User: The target is the phage PhiH1 repressor protein, or possibly one domain of it: MKPADTYILEFMAQTQAKLKPASIALNVPYSPNWVGQRCRELAKRGLLEHDSENGAYTITENGISVAEREIDAGELEDDGDEE

The starting design is an antibody Fv: VH: EVQLQESGPSLVKPSQTLSLTCSVTGDSVSSGSVSWIRKFPGNKLEYMGYIFLAGTVLYHPSLKSRISITRDTSKNQHYLQLSSVTTEDTATYYCANYFLRYWGEGTLVTVSA VL: DIVLTQSPATLSVTPGDSVSLSCRASQSISNKLHWYQQKSHESPRLLIKYASTSLSGIPSRFSGSGSGTDFTLSINSVETEDFGMYFCQQSSSQIYTFGGGTKLEIK

In silico complex, binder last:
């Protein structure tokens, strides 16, 4: 987990929308390129689902569970890398 | 564990601004994100808005012209302002963490002349 | 706006009865429906998230079911501490909405 991941998962969990990385980046303090990279990694981990036809992502039930642990429990486990 | 506590005046006159503070305690990144909810007489609940970790704010469309949600992360405090109040804004006001798992005790605000 | 309609408005029962509370959404919300209990002079307490997932510490007599537009909170063998208000809430849209509540009261 990178610091951007918590912001992305919070935003995706609140909106529950299907969004491209460029749209997500308008709402988090990270570049579109970095958001794109994190979305791909989060999808590999099963926290987002990638719609390859539209280049968009939605949050999964696992992604919501991770967001809840990171935000509600107050633990941010990986804050060593910043963009 | 996260604890939330609302504070502010319990009586506000019509046309004034209602101002409340939510103080968050506990070791939690969730202290950066808070929802505001109010419960009207008659048990109707209304989600008023939400401040994201990034500091952007989401407002209920019906309140958008009158509501402000802000925070001071150094104090773990969040602020609600509702301008131009009427008696219809009389309610118990709550702050809650992001997923509404932990709620403050609530504070009754009465709008009356 | 996603409207949640709870029924009945009031449910009068004797301790030991099993009951079901209904919440219907004006459009499909998938499983994004959550149930709260609120007793007099208390804050709402989250019981069930995502239609059927119980929170830690919630008695097993509470269970949730449903998907799409029709959702049910079931209480097996109601206990005296269960009386109070029950609200459903949706998280399918950015702005959460709540149902009007069901009052569970002693007969």
């Amino acid at each position: 987990m990178k610091p951007a991941d918590t912001y992305i998962l919070e935003f995706m969990a609140q909106t529950q929308a299907k969004l491209k990385p460029a749209s997500i980046a308008l709402n988090v303090p990270y570049s579109p390129n970095w958001v794109g990279q994190r979305c791909r990694e989060l999808a590999k981990r099963g926290l987002l689902e990638h719609d390859s036809e539209n280049g968009a992502y939605t949050i999964t039930e696992n992604g919501i569970s991770v967001a809840e642990r990171e935000i509600d429990a107050g633990e941010l486990e990986d804050d060593g890398d910043e963009e | 564990e996260v604890q939330l506590q609302e504070s502010g005046p319990s009586l506000v006159k019509p046309s004034q601004t209602l101002s409340l503070t939510c103080s968050v305690t506990g070791d939690s990144v969730s202290s950066g994100s808070v929802s505001w909810i109010r419960k009207f007489p008659g048990n109707k609940l209304e989600y008023m808005g939400y401040i994201f970790l990034a500091g952007t704010v989401l407002y209920h469309p019906s309140l958008k012209s009158r509501i402000s949600i802000t925070r001071d992360t150094s104090k773990n405090q969040h602020y609600l302002q509702l301008s131009s109040v009427t008696t219809e804004d009389t309610a118990t006001y709550y702050c809650a963490n992001y997923f509404l798992r932990y709620w403050g005790e609530g504070t009754l605000v009465t709008v009356s002349a | 706006d996603i409207v949640l309609t709870q029924s009945p408005a009031t449910l009068s029962v004797t301790p030991g009865d099993s009951v079901s509370l209904s919440c219907r959404a004006s459009q499909s919300i998938s499983n994004k429906l959550h149930w709260y209990q609120q007793k007099s002079h208390e804050s709402p307490r989250l019981l069930i998230k995502y239609a059927s997932t119980s929170l830690s510490g919630i008695p097993s007599r509470f269970s949730g079911s449903g998907s799409g537009t029709d959702f049910t909170l079931s209480i097996n063998s109601v206990e005296t501490e269960d009386f109070g208000m029950y609200f459903c809430q949706q998280s399918s849209s950015q702005i959460y909405t709540f149902g009007g509540g069901t009052k569970l009261e002693i007969k």

How does it sit?

Model: It rests against two helical stretches of the target. VH S33, Y50 and L53 hydrogen bond to target E10, while VH Y98 and VL Y96 meet target Q14. On the other stretch, VH F99 lies against target A67, E68 and D72, and VL K49 forms a salt bridge with E68.

Numbering is sequential along each chain, and residues without VH or VL belong to the target. All structures and binding effects here are computed, not measured in a laboratory.

User: Predict how replacing Y with S at position 98 of VH affects target engagement.

Model: Probably stronger engagement, so this design becomes the running best. The CDR-H3 tyrosine packs against E10, Q14 and I71 and hydrogen bonds to E10 and Q14. Serine keeps only a backbone bond to Q14, but VH F99 now reaches I71. Removing bulk may let the loop settle better.

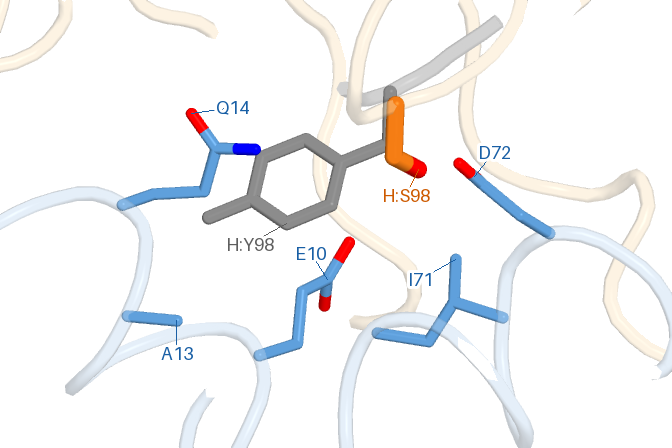
VH Y to S at position 98 near target E10, Q14 and I71, with the old side chain gray, the new one orange and target residues blue. The close-ups each come from a single predicted structure, whose polar contacts are dashed; the discussion ignores those that don't recur across predictions.

User: With L to V at position 53 of VH, would the binder lose grip?

Model: Yes, its predicted grip loosens greatly. This CDR-H2 leucine rests on Y7 and E10, and its backbone bonds to E10. With valine, no reliable bound arrangement emerges. A shorter side chain that branches beside the backbone may suit this spot poorly.

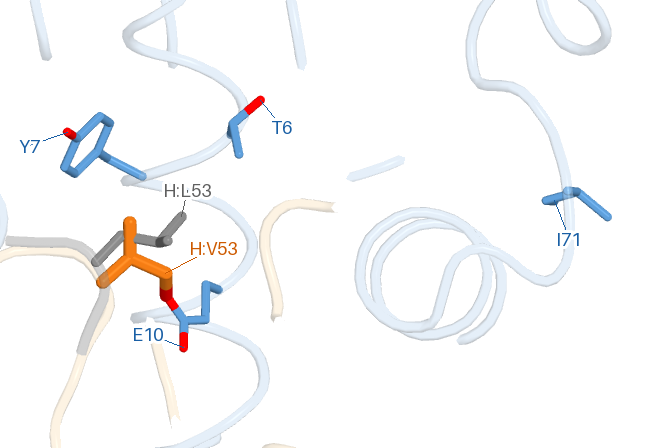
VH L to V at position 53 near target Y7 and E10.

User: Does L to K at position 53 of VH bind more tightly than the running best?

Model: No, less tightly in the prediction. Lysine keeps the backbone bond to E10 and the contact with Y7, but packs against T6 instead of E10. Its long chain seems to be only a partial substitute for leucine's hydrophobic shape, so leucine stays.

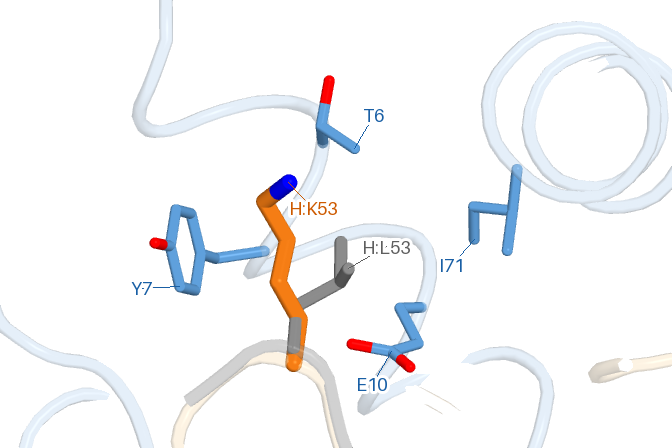
VH L to K at position 53 near target T6, Y7 and E10.

User: What should Y to W at position 96 of VL do to engagement?

Model: Probably strengthen it, and the replacement is carried forward. The CDR-L3 tyrosine hydrogen bonds to Q14, whereas tryptophan packs against it. A broad ring against the glutamine may be worth more here than the hydroxyl's bond.

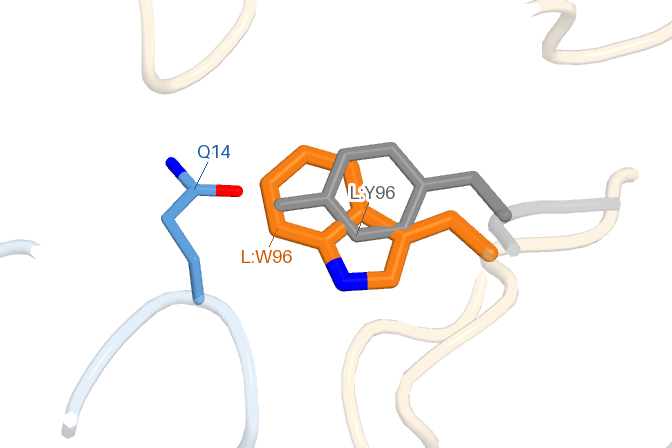
VL Y to W at position 96 near target Q14.

User: Would T to P at position 56 of VH loosen the grip?

Model: Yes, it is predicted to loosen, so the running best stands. Threonine in CDR-H2 only grazes N27, and proline packs against it. The added contact doesn't explain the loss, though proline may constrain the loop unfavorably.

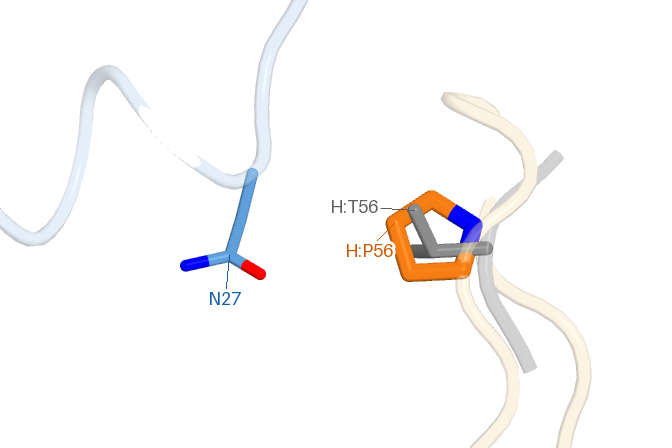
VH T to P at position 56 near target N27.

User: Is binding tighter than the running best with N to P at position 97 of VH?

Model: No, the computed binding is weaker. The CDR-H3 asparagine hydrogen bonds to D72, which proline hardly reaches. Proline has no donor to offer that carboxylate, a likely reason for the drop.

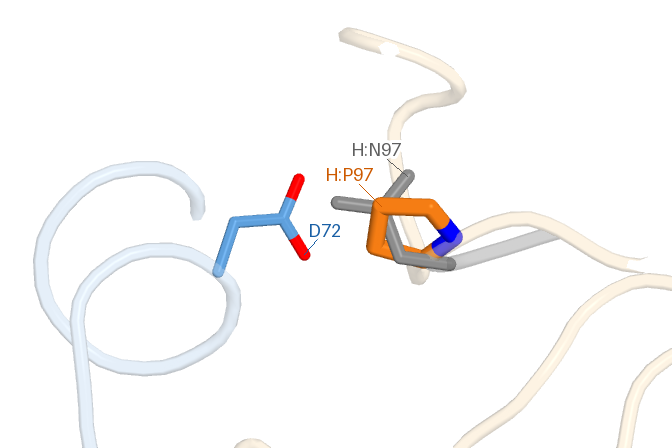
VH N to P at position 97 near target D72.

User: Predict the consequence of S to E at position 33 of VH.

Model: Probably much weaker engagement. The CDR-H1 serine hydrogen bonds to E10, and with glutamate the prediction finds no dependable pose. A larger, negative side chain facing E10 would plausibly both crowd and repel it.

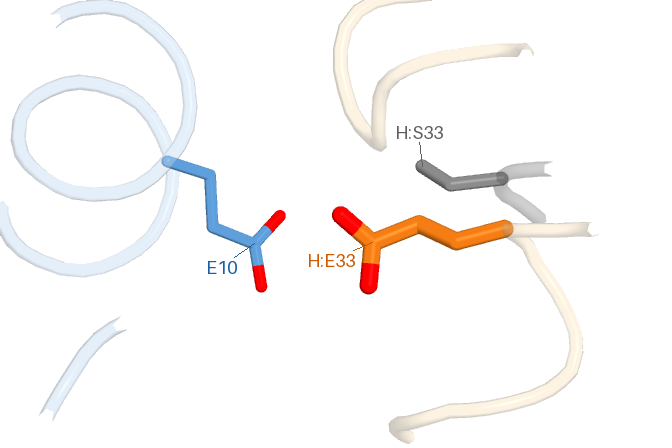
VH S to E at position 33 near target E10.

User: If VH had Y to H at position 50, would it lose grip?

Model: Yes, the modelled grip loosens. Histidine preserves this CDR-H2 position's hydrogen bond to E10 but not the packing on E10 and Q14. VH S98 also loses its backbone bond to Q14. New contacts from VH Y47 to Q14, VH L53 to I71 and VH T56 to N27 apparently don't make up for the smaller ring.

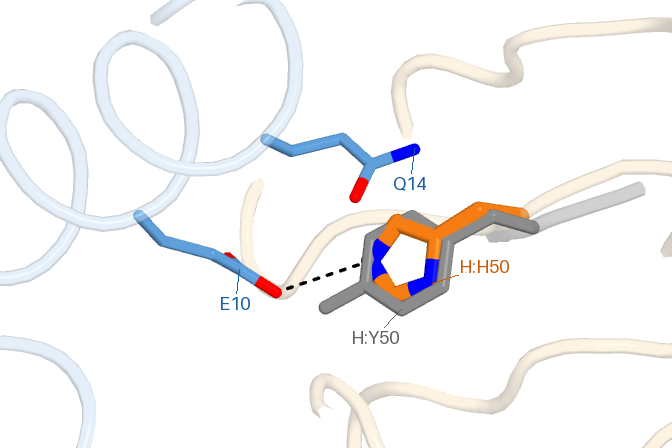
VH Y to H at position 50 near target E10 and Q14.

User: Do N to D at position 31 and K to Q at position 49, both in VL, give tighter binding than the running best?

Model: No, predicted binding is weaker. VL N31 in CDR-L1 hydrogen bonds to E61, whereas aspartate puts a like charge beside it. In the framework, glutamine gives up the salt bridge and only brushes E68. Both make the binder more negative against an acidic surface, though their effects can't be separated.

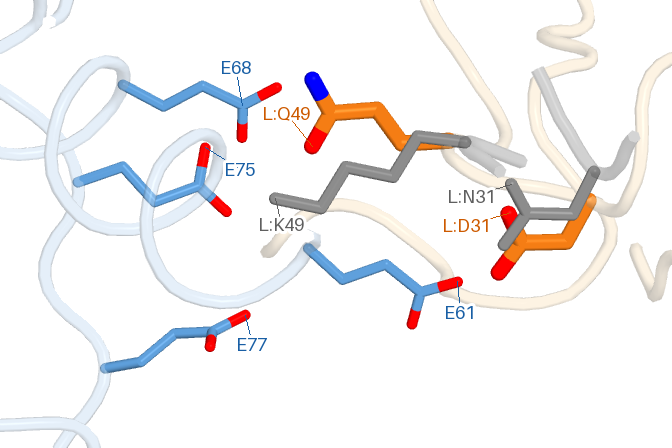
VL N to D at position 31 and K to Q at position 49 near target E61 and E68.

User: What is expected from D to P at position 27 and F to W at position 99 of VH, with Y to S at position 50 of VL?

Model: Probably weaker engagement. In CDR-H1, a faint touch on A73 becomes proline packing on G74. Tryptophan in CDR-H3 keeps A67, E68 and I71, and reaches D72 but loses A13. Serine in CDR-L2 gives up the packing on I64. Elsewhere, VH L53 meets I71, and VL K32 trades its bond to Q16 for a salt bridge with E61. No single replacement can be blamed.

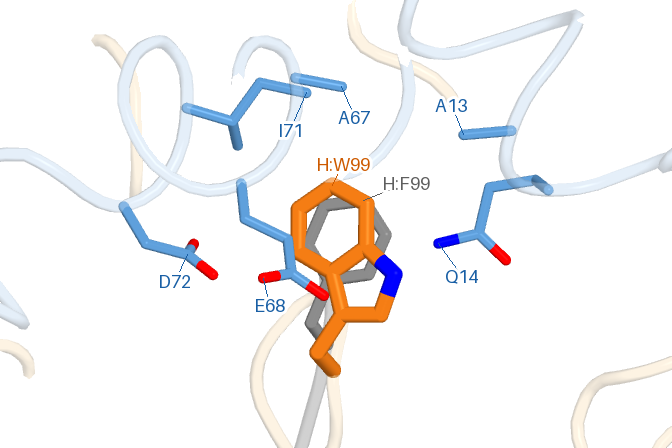
VH F to W at position 99 near target A13, A67, E68, I71 and D72.

User: Would S to K at position 31 of VH, with S to P at position 93 of VL, cost the binder grip?

Model: No, its grip is predicted to tighten, making this the running best. Neither residue at VH 31 holds a lasting target contact. In CDR-L3, serine skims Q14 and T15, whereas proline packs on Q16, and VL S91 gains a backbone bond to Q16. Proline may steady the loop and lysine may complement the acidic target, but neither is tried alone.

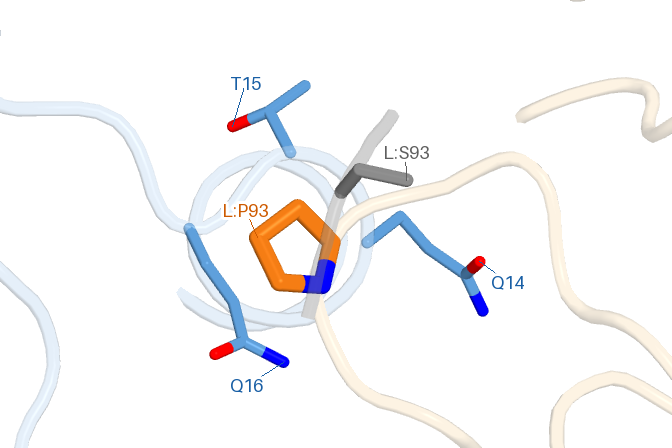
VL S to P at position 93 near target Q14, T15 and Q16.

User: Does F to I at position 99 of VH bind more tightly than the running best?

Model: No, far less tightly by prediction. Phenylalanine spans A13, A67, E68, I71 and D72, with a backbone bond to D72. Isoleucine retains only E68, although VH S98 picks up a bond to D72. The flat ring's reach seems necessary to bridge the two helical stretches.

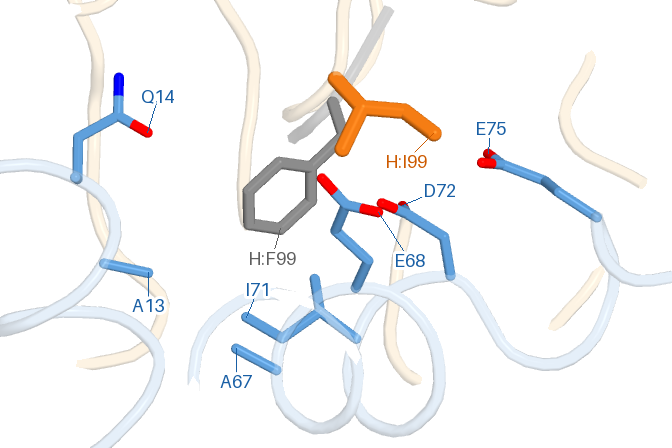
VH F to I at position 99 near target A13, A67, E68, I71 and D72.

User: Predict the effect of S to D at position 33 of VH with Y to F at position 50 of VL.

Model: Probably much weaker engagement. Aspartate swaps serine's hydrogen bond to E10 for a like charge close by. Phenylalanine still rests on I64 but loses tyrosine's packing and hydrogen bond with E68. The earlier glutamate result makes repulsion a suspect, but either replacement could contribute.

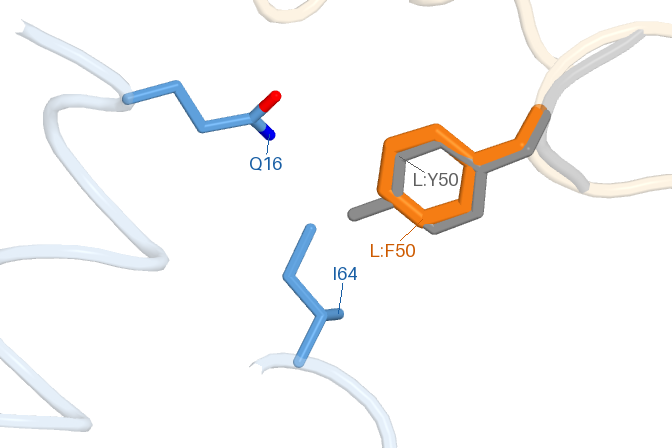
VL Y to F at position 50 near target Q16 and I64, with the old binder laid onto the new pose.

User: Would the grip loosen with A to S at position 54 and T to R at position 56 of VH, plus S to N at position 56 of VL?

Model: No, the computed grip tightens, and all three enter the running best. In CDR-H2, serine keeps alanine's packing on Y7 and adds a hydrogen bond to the N27 backbone. Arginine packs on and bonds to N27, which threonine only grazes. VL 56 in CDR-L2 has no stable contact either way. The bonds to N27 plausibly help, though the credit can't be divided.

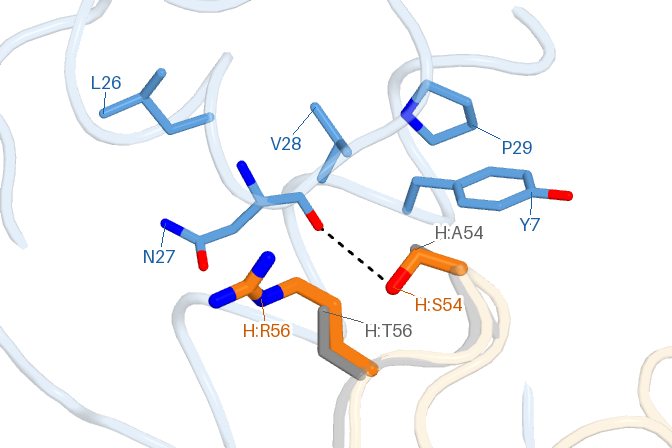
VH A to S at position 54 and T to R at position 56 near target Y7 and N27.

User: Does S to D at position 33 of VH, alone, bind more tightly than the running best?

Model: No, it is predicted to bind far less tightly. Serine's bond to E10 gives way to a complex with no trustworthy pose. Since aspartate and glutamate each do this alone, negative charge beside E10 is the likely cause.

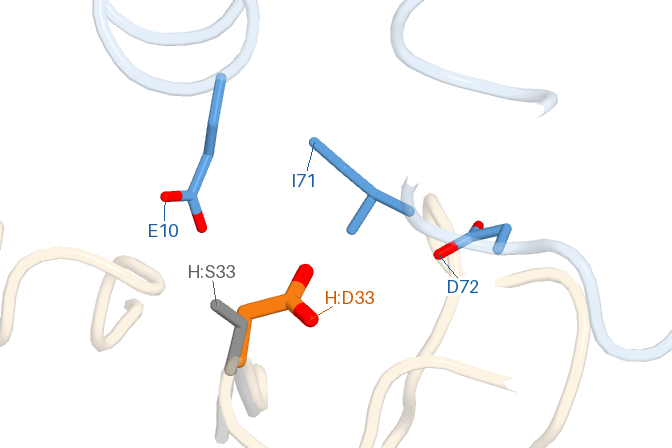
VH S to D at position 33 near target E10, with the variant laid onto the earlier design's pose.

User: What would Y to F at position 50 of VH, with Q to L at position 94 of VL, do to engagement?

Model: Probably weaken it. Phenylalanine keeps the packing on E10 and Q14 but lacks the hydroxyl that bonds to E10. In CDR-L3, glutamine packs on Q14 and bonds to it through side chain and backbone, while leucine scarcely meets it. VH F99 gains contact with Q14. Either loss of hydrogen bonding could explain the drop.

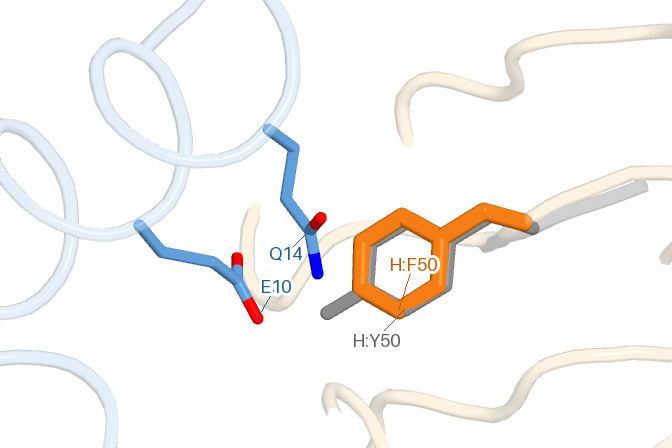
VH Y to F at position 50 near target E10 and Q14.

User: Which design is best overall?

Model: The one carrying VH K31, S54, R56 and S98 with VL N56, P93 and W96. It is predicted to bind far better than the start, with a confidently modelled interface: VH: EVQLQESGPSLVKPSQTLSLTCSVTGDSVSKGSVSWIRKFPGNKLEYMGYIFLSGRVLYHPSLKSRISITRDTSKNQHYLQLSSVTTEDTATYYCANSFLRYWGEGTLVTVSA VL: DIVLTQSPATLSVTPGDSVSLSCRASQSISNKLHWYQQKSHESPRLLIKYASTSLNGIPSRFSGSGSGTDFTLSINSVETEDFGMYFCQQSSPQIWTFGGGTKLEIK

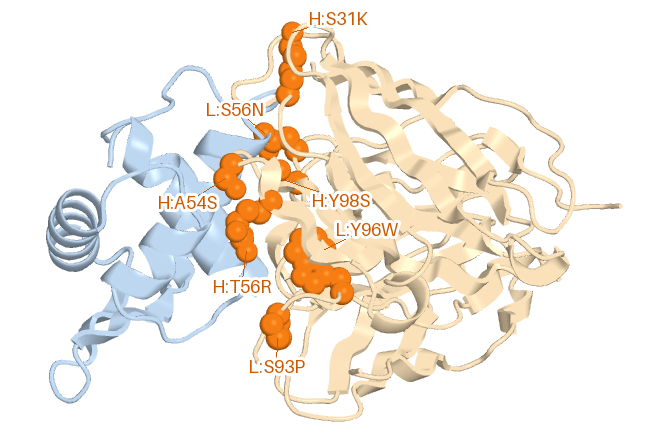
The final complex, with the target pale blue, the binder pale orange and side chains that differ from the start as orange spheres.

User: What does this target want from a binder?

Model: Around target E10, the predictions favor a small, neutral hydrogen bond donor at VH 33, tyrosine at VH 50 and leucine at VH 53. They favor phenylalanine at VH 99 to span the helices, with a small serine beside it at VH 98 and asparagine at VH 97 for D72. Target Q14 suits a broad ring at VL 96.

Support from combined replacements is less certain. It points to donors at VH 54 and 56 for N27, proline at VL 93 for Q16, glutamine at VL 94 for Q14, and lysine at VL 49 and tyrosine at VL 50 for E68.

The predictions disfavor acidic side chains facing the target's glutamates, above all at VH 33, along with proline at VH 56 or 97 and smaller side chains that branch beside the backbone at VH 53 or 99.